Researcher: The target is a plasmid stabilization protein from Collinsella, possibly just one domain of it: MAYRVYFANSVLDFIDEHVTSERVFERIEAYRELLESYPYLGAAYDPEYAAAQPPIPCRRLPIPDTPFTMYYAVDDEAQAVNVFYLDFSAANPRYRFRYLD

The starting binder is a nanobody, numbered sequentially rather than by an antibody scheme: QVQLVESGGGLVQAGGSLRLSCTASGRTISDFNMAWFRQAPGKERDRVSAILAKTSFEWYHDSVKGRFTISRDNAKNTVYLQMNSLKPEDTAVYYCAAAPRGSVRSSDDYDYWGQGTQVTVSS

How does it sit on the target?

Modeller: The predictions find no reliable placement for it. All structures and outcomes here come from computation, and none from measured affinities. Each variant is compared with the parent sequence, meaning the best design so far.

Researcher: Take L52→V in the binder's CDR2, where the leucine has no dependable contacts. Does it improve predicted binding?

Modeller: No, it is a predicted regression, so L52 stays. Valine is shorter and branches closer to the backbone, but with neither design reliably placed, contacts cannot explain the difference.

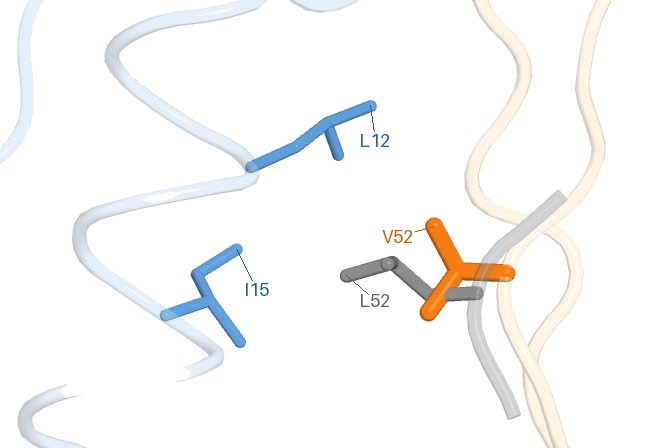
L52→V beside target L12 and I15, with the old side chain gray, the new one orange and target residues blue. Throughout, dashed lines are the polar contacts of just the one model drawn; the text counts only contacts that most of the models share.

Researcher: V104 in CDR3 also has no established partner. Should I prioritize V104→R?

Modeller: Yes, predicted binding rises, and this becomes the parent sequence. The nanobody now has a definite position, with R104 grazing target D13. A positive charge may suit this acidic surface, though so faint a contact explains little.

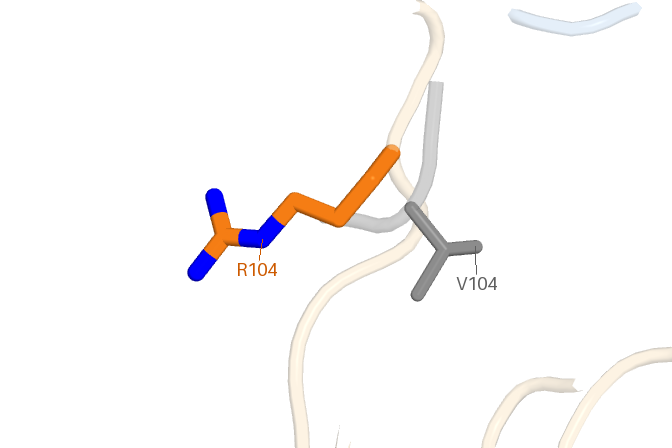
V104→R, with no target residue near enough to draw.

Researcher: Binder R105 rests against target N9 and forms a salt bridge with D13. After R105→Y, does predicted binding go down?

Modeller: Yes, it goes down, and R105 is kept. The placement becomes uncertain again. Tyrosine cannot replace the charge pairing, which probably helps hold this parent sequence in position.

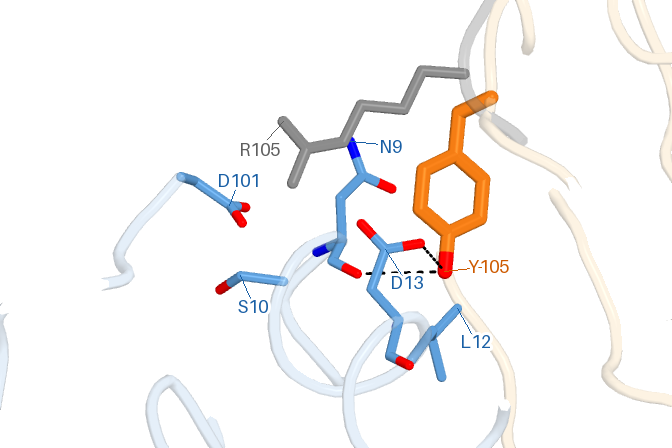
R105→Y with target N9, S10, L12, D13 and D101.

Researcher: In CDR2, T55 lies against target F25. How does T55→Y compare with the parent sequence?

Modeller: It is predicted to outperform it by a wide margin and is carried forward. Y55 hydrogen-bonds to target E22 and lies along E22, F25, E26 and E29. Binder L52 also gains contact with target L12, while binder K54 meets F25 and forms a salt bridge with E22. The large ring probably covers a stretch of helix that threonine cannot span, steadying its neighbours too.

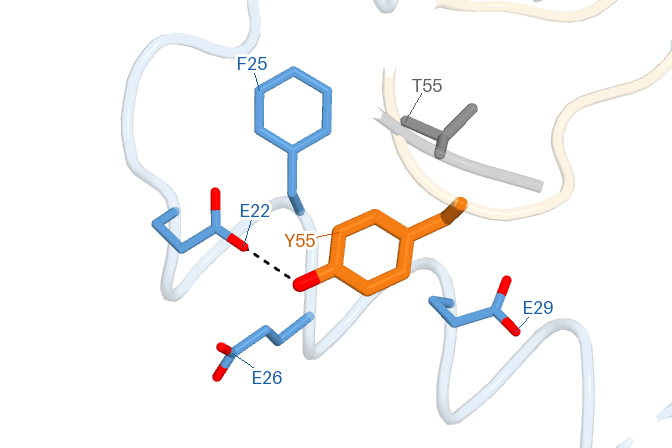
T55→Y with target E22, F25, E26 and E29.

Researcher: Next door, binder S56 touches target R32. I claim that S56→N leaves predicted binding about equal. True or false?

Modeller: True, about equal, so S56 stays. Asparagine still touches R32, while binder K54 loses contact with target F25. The amide finds no new partner, which may be why it brings no gain.

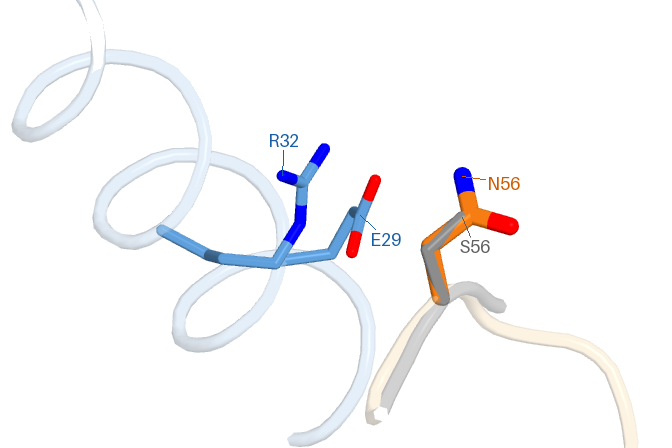
S56→N with target E29 and R32.

Researcher: F57 in CDR2 nestles among target F7, I15, I28 and E29. Does F57→H weaken the predicted interaction?

Modeller: Yes, greatly, and it is dropped. The nanobody no longer has a dependable position. This patch is mostly hydrophobic, and a smaller, more polar ring is probably a poor substitute there.

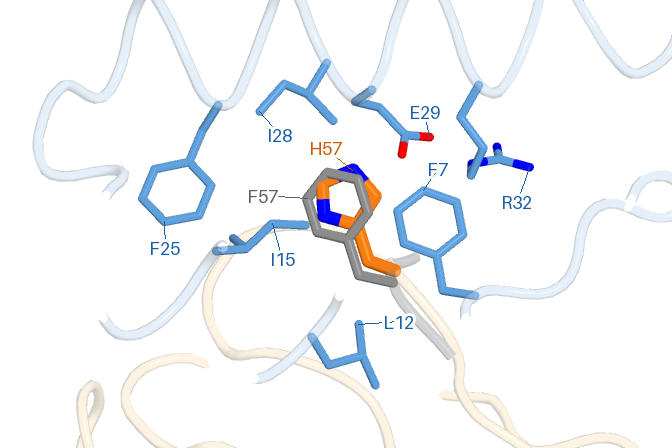
F57→H with target residues including F7, I15, I28 and E29.

Researcher: N33 in CDR1 hydrogen-bonds to target D16. R101 in CDR3 forms a salt bridge with D16 and hydrogen-bonds to the backbone of D16 and V19. Is N33→G/R101→G an improvement?

Modeller: No, predicted binding regresses, and both residues stay. G33 has no lasting contact, G101 only brushes D16, and binder K54 leaves target F25. Stripping polar partners from D16 is a plausible cause, as is extra loop flexibility, but the two mutations cannot be judged separately.

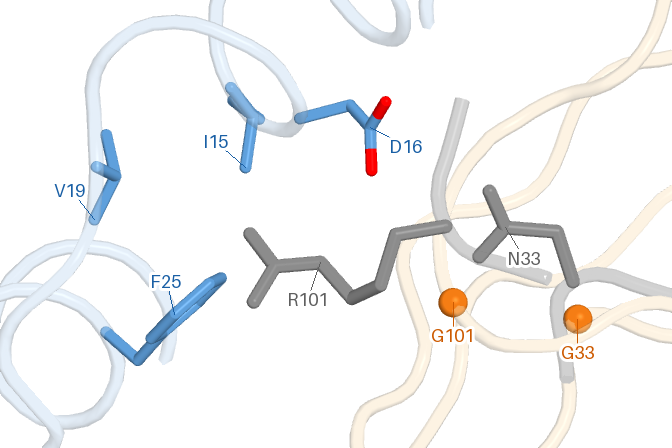
N33→G/R101→G with target I15, D16, V19 and F25.

Researcher: Binder L52 now sits against target L12 and I15. Should I prioritize L52→S?

Modeller: No, set it aside, because predicted binding falls steeply. Serine makes no persistent contact. Binder K54 also loses target F25, and the backbone of binder G102 loses its hydrogen bond to target D16. A small side chain probably leaves a gap that loosens the surrounding loops.

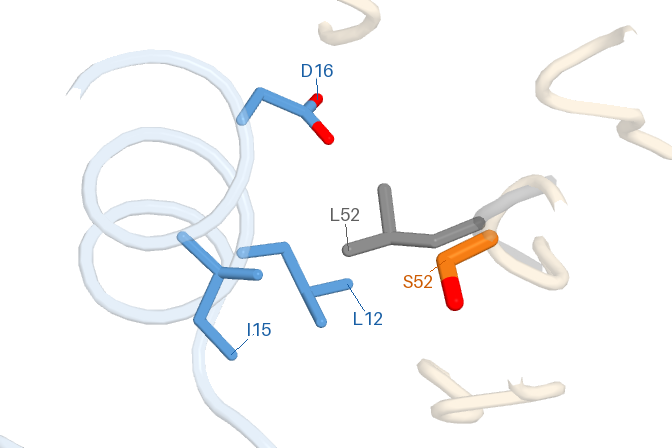
L52→S with target L12, I15 and D16.

Researcher: Binder S56 still touches target R32, while A99 in CDR3 has no regular partner. Does predicted binding drop with S56→T/A99→R?

Modeller: No, it goes up instead, and both mutations enter the parent sequence. T56 keeps R32 and adds a hydrogen bond to target E29, while R99 just reaches target D13. CDR3 changes partners: R104 now lies against target E17 in a salt bridge, and R105 lets go of N9 and D13. The new hydrogen bond and the added positive charge could each help, so neither mutation gets sole credit.

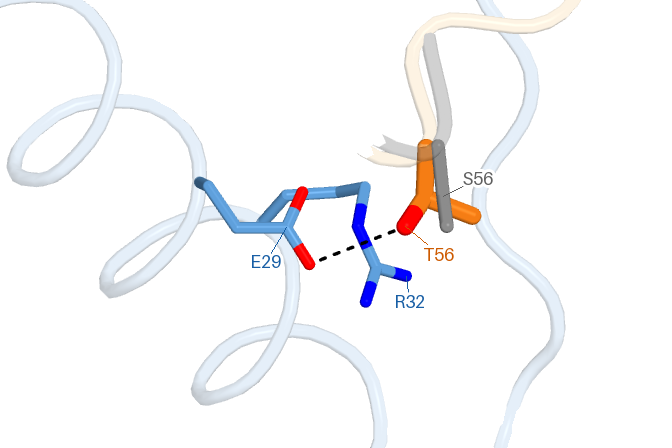
S56→T with target E29 and R32.

Researcher: In this parent sequence, L52 touches target L12, I15 and D16. How do you rate L52→F?

Modeller: It probably outperforms the parent sequence in predicted binding, and replaces it. F52 keeps I15 and D16 and trades L12 for F25. The backbone of binder T56 gains a hydrogen bond to target E29, and binder R101 forms a salt bridge with E22. Meanwhile binder K54 moves off F25, and Y55 no longer rests against E22, though their hydrogen bond remains. A flat ring seems to fill the space between I15 and F25 better than leucine.

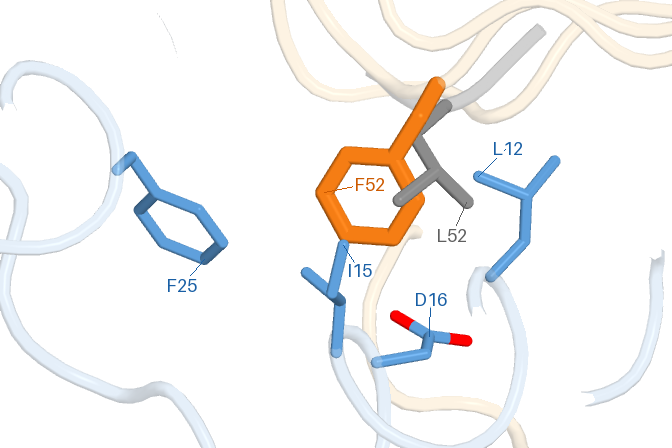
L52→F with target L12, I15, D16 and F25.

Researcher: Binder F57 still contacts target F7, I15, I28 and E29. True or false: F57→L matches the parent sequence in predicted binding?

Modeller: False, it is predicted to bind far worse, so F57 remains. Leucine touches F7 and I28 but misses I15 and E29. Being hydrophobic is apparently not enough, and the site seems to need phenylalanine's breadth as well.

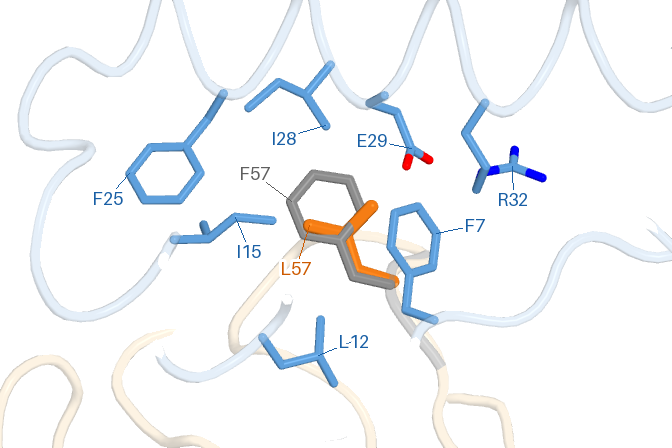
F57→L with target residues including F7, I15, I28 and E29.

Researcher: S103 in CDR3 only skims target D16. Does S103→Q weaken the predicted interaction?

Modeller: No, it is essentially unaffected, and the parent sequence stands. Glutamine skims D16 too, suggesting a position at the fringe of the interface. The backbone of binder framework residue F68 loses a hydrogen bond to target R4, without evident cost.

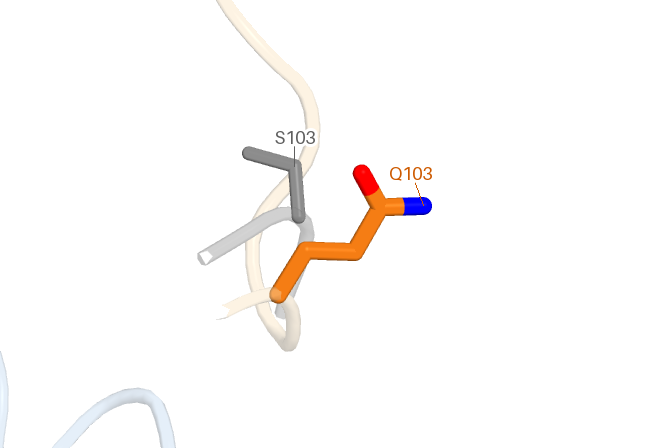
S103→Q, with no target residue within drawing range.

Researcher: Binder F52 contacts target I15, D16 and F25. Binder Y55 hydrogen-bonds to E22 and lies along F25, E26 and E29. Does F52→Y/Y55→F improve predicted binding?

Modeller: No, it is a large predicted regression and is discarded. No reliable placement survives. A hydroxyl added at 52 may crowd a snug site, and removing the one at 55 rules out its hydrogen bond to E22. Either or both could be responsible.

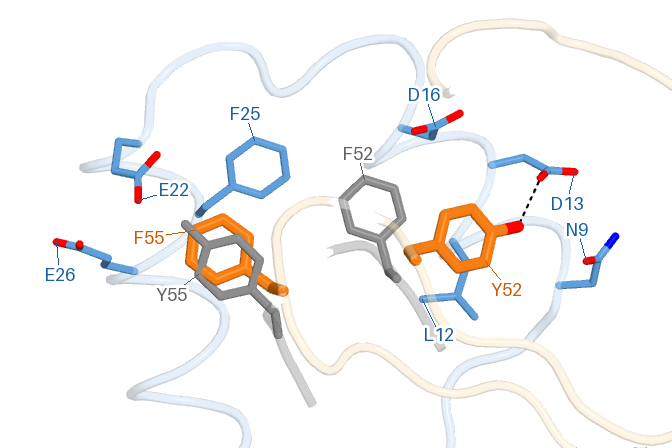
F52→Y/Y55→F with target residues including L12, D16, E22, F25 and E26.

Researcher: E58 in CDR2 makes a backbone-to-backbone hydrogen bond with target F7. Binder R101 forms a salt bridge with E22 and leans on F25. Is E58→S/R101→K worth prioritizing?

Modeller: No, predicted binding falls sharply, so neither is adopted. The pose becomes uncertain, although serine retains the backbone groups and lysine the charge. Arginine's flat tip may matter against F25, or E58 may support the loop's shape, but this variant cannot distinguish those explanations.

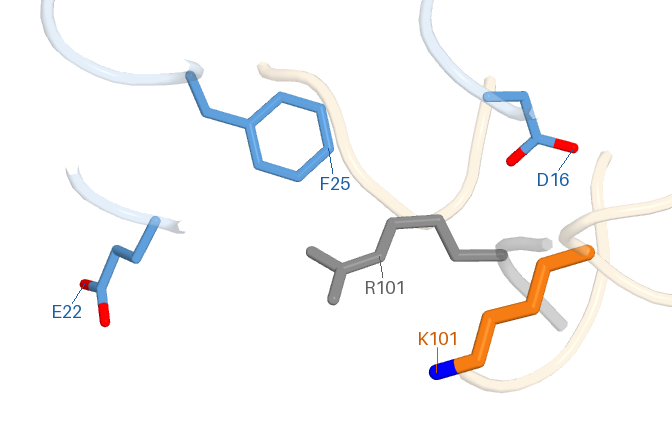
R101→K with target D16, E22 and F25.

Researcher: Return to binder F57, among target F7, I15, I28 and E29. Does predicted binding go down after F57→A?

Modeller: Yes, a long way, with no trustworthy pose left, and F57 is retained. A methyl group probably leaves the hydrophobic site largely empty. Together with histidine and leucine, this suggests that the position needs both size and nonpolar character.

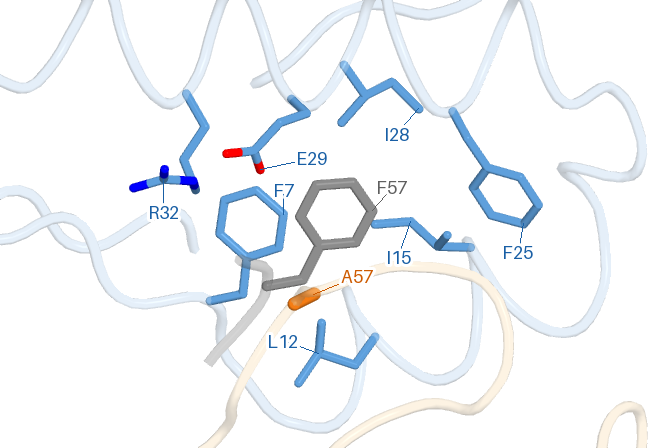
F57→A with target residues including F7, I15, I28 and E29.

Researcher: K54 in CDR2 forms a salt bridge with target E22. How does K54→T fare against the parent sequence?

Modeller: It is predicted to underperform badly, so lysine stays. The nanobody loses its settled position. Threonine is short and neutral, so the lost pairing with E22 is the likely reason.

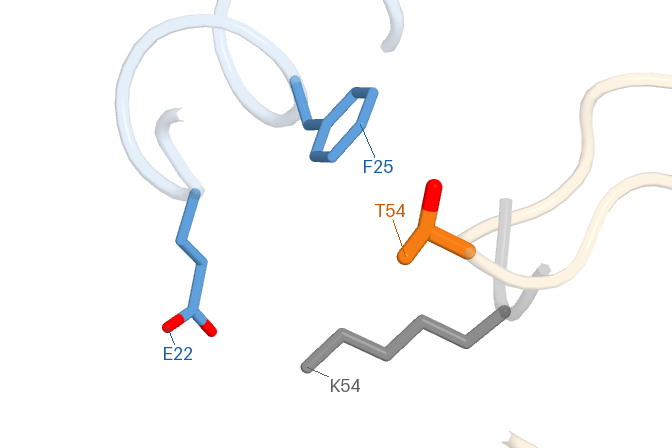
K54→T with target E22 and F25.

Researcher: Binder F52 sits against target I15, D16 and F25. My claim is that F52→H and the parent sequence are about equal in predicted binding. True or false?

Modeller: True, they are about equal, and F52 stays. Histidine keeps those contacts and adds a hydrogen bond to D16. Binder K54 regains F25, and Y55 rests against E22 again and hydrogen-bonds to E26, but R101 loses its salt bridge with E22. These changes may offset one another. Having D16 as a partner could explain why a polar ring is tolerated here, unlike at 57.

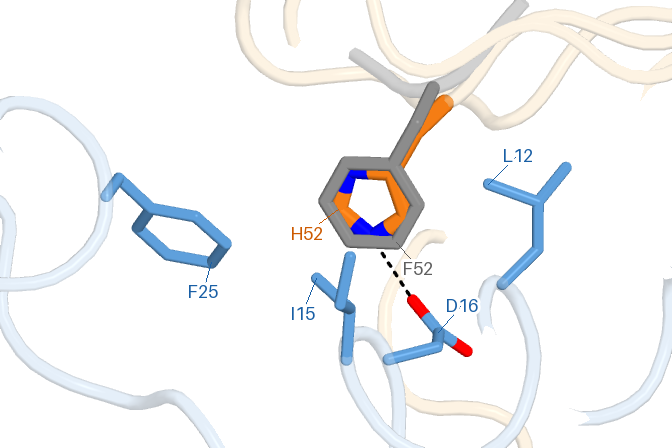
F52→H with target L12, I15, D16 and F25.

Researcher: Which design is best overall?

Modeller: The one carrying L52→F/T55→Y/S56→T/A99→R/V104→R. It has a confidently modelled interface and is predicted to bind far better than the starting design.

Its sequence is: QVQLVESGGGLVQAGGSLRLSCTASGRTISDFNMAWFRQAPGKERDRVSAIFAKYTFEWYHDSVKGRFTISRDNAKNTVYLQMNSLKPEDTAVYYCAARPRGSRRSSDDYDYWGQGTQVTVSS

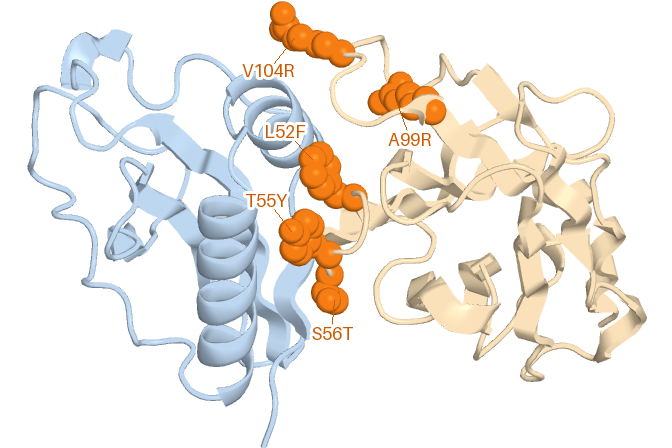
The final complex, with the target pale blue, the binder pale orange and side chains that differ from the start as orange spheres.

Researcher: What does this target want from a binder?

Modeller: The predictions favor an interface centred on CDR2, with rings against the target's helices. Position 57 prefers phenylalanine, reaching target F7, I15 and I28. Position 52 takes phenylalanine or histidine between I15 and F25, and 55 favors tyrosine along E22 to E29.

Around that core, they favor positive charges and hydrogen-bond donors facing the target's acids: binder K54 and R101 at E22, R104 at E17, N33 and the G102 backbone at D16, and T56 at E29. Binder E58 pairs with the backbone of target F7, and W59 covers A8 and N9. The framework joins in, with R47, Y60, K65, F68 and T69 together reaching target R4, Y6, N9 and N82, though none of these framework residues is varied here.

The predictions argue against smaller or more polar side chains at 57, valine or serine at 52, and giving up the lysine at 54. The paired mutations N33→G/R101→G, F52→Y/Y55→F and E58→S/R101→K are also best avoided, although their individual effects remain unresolved.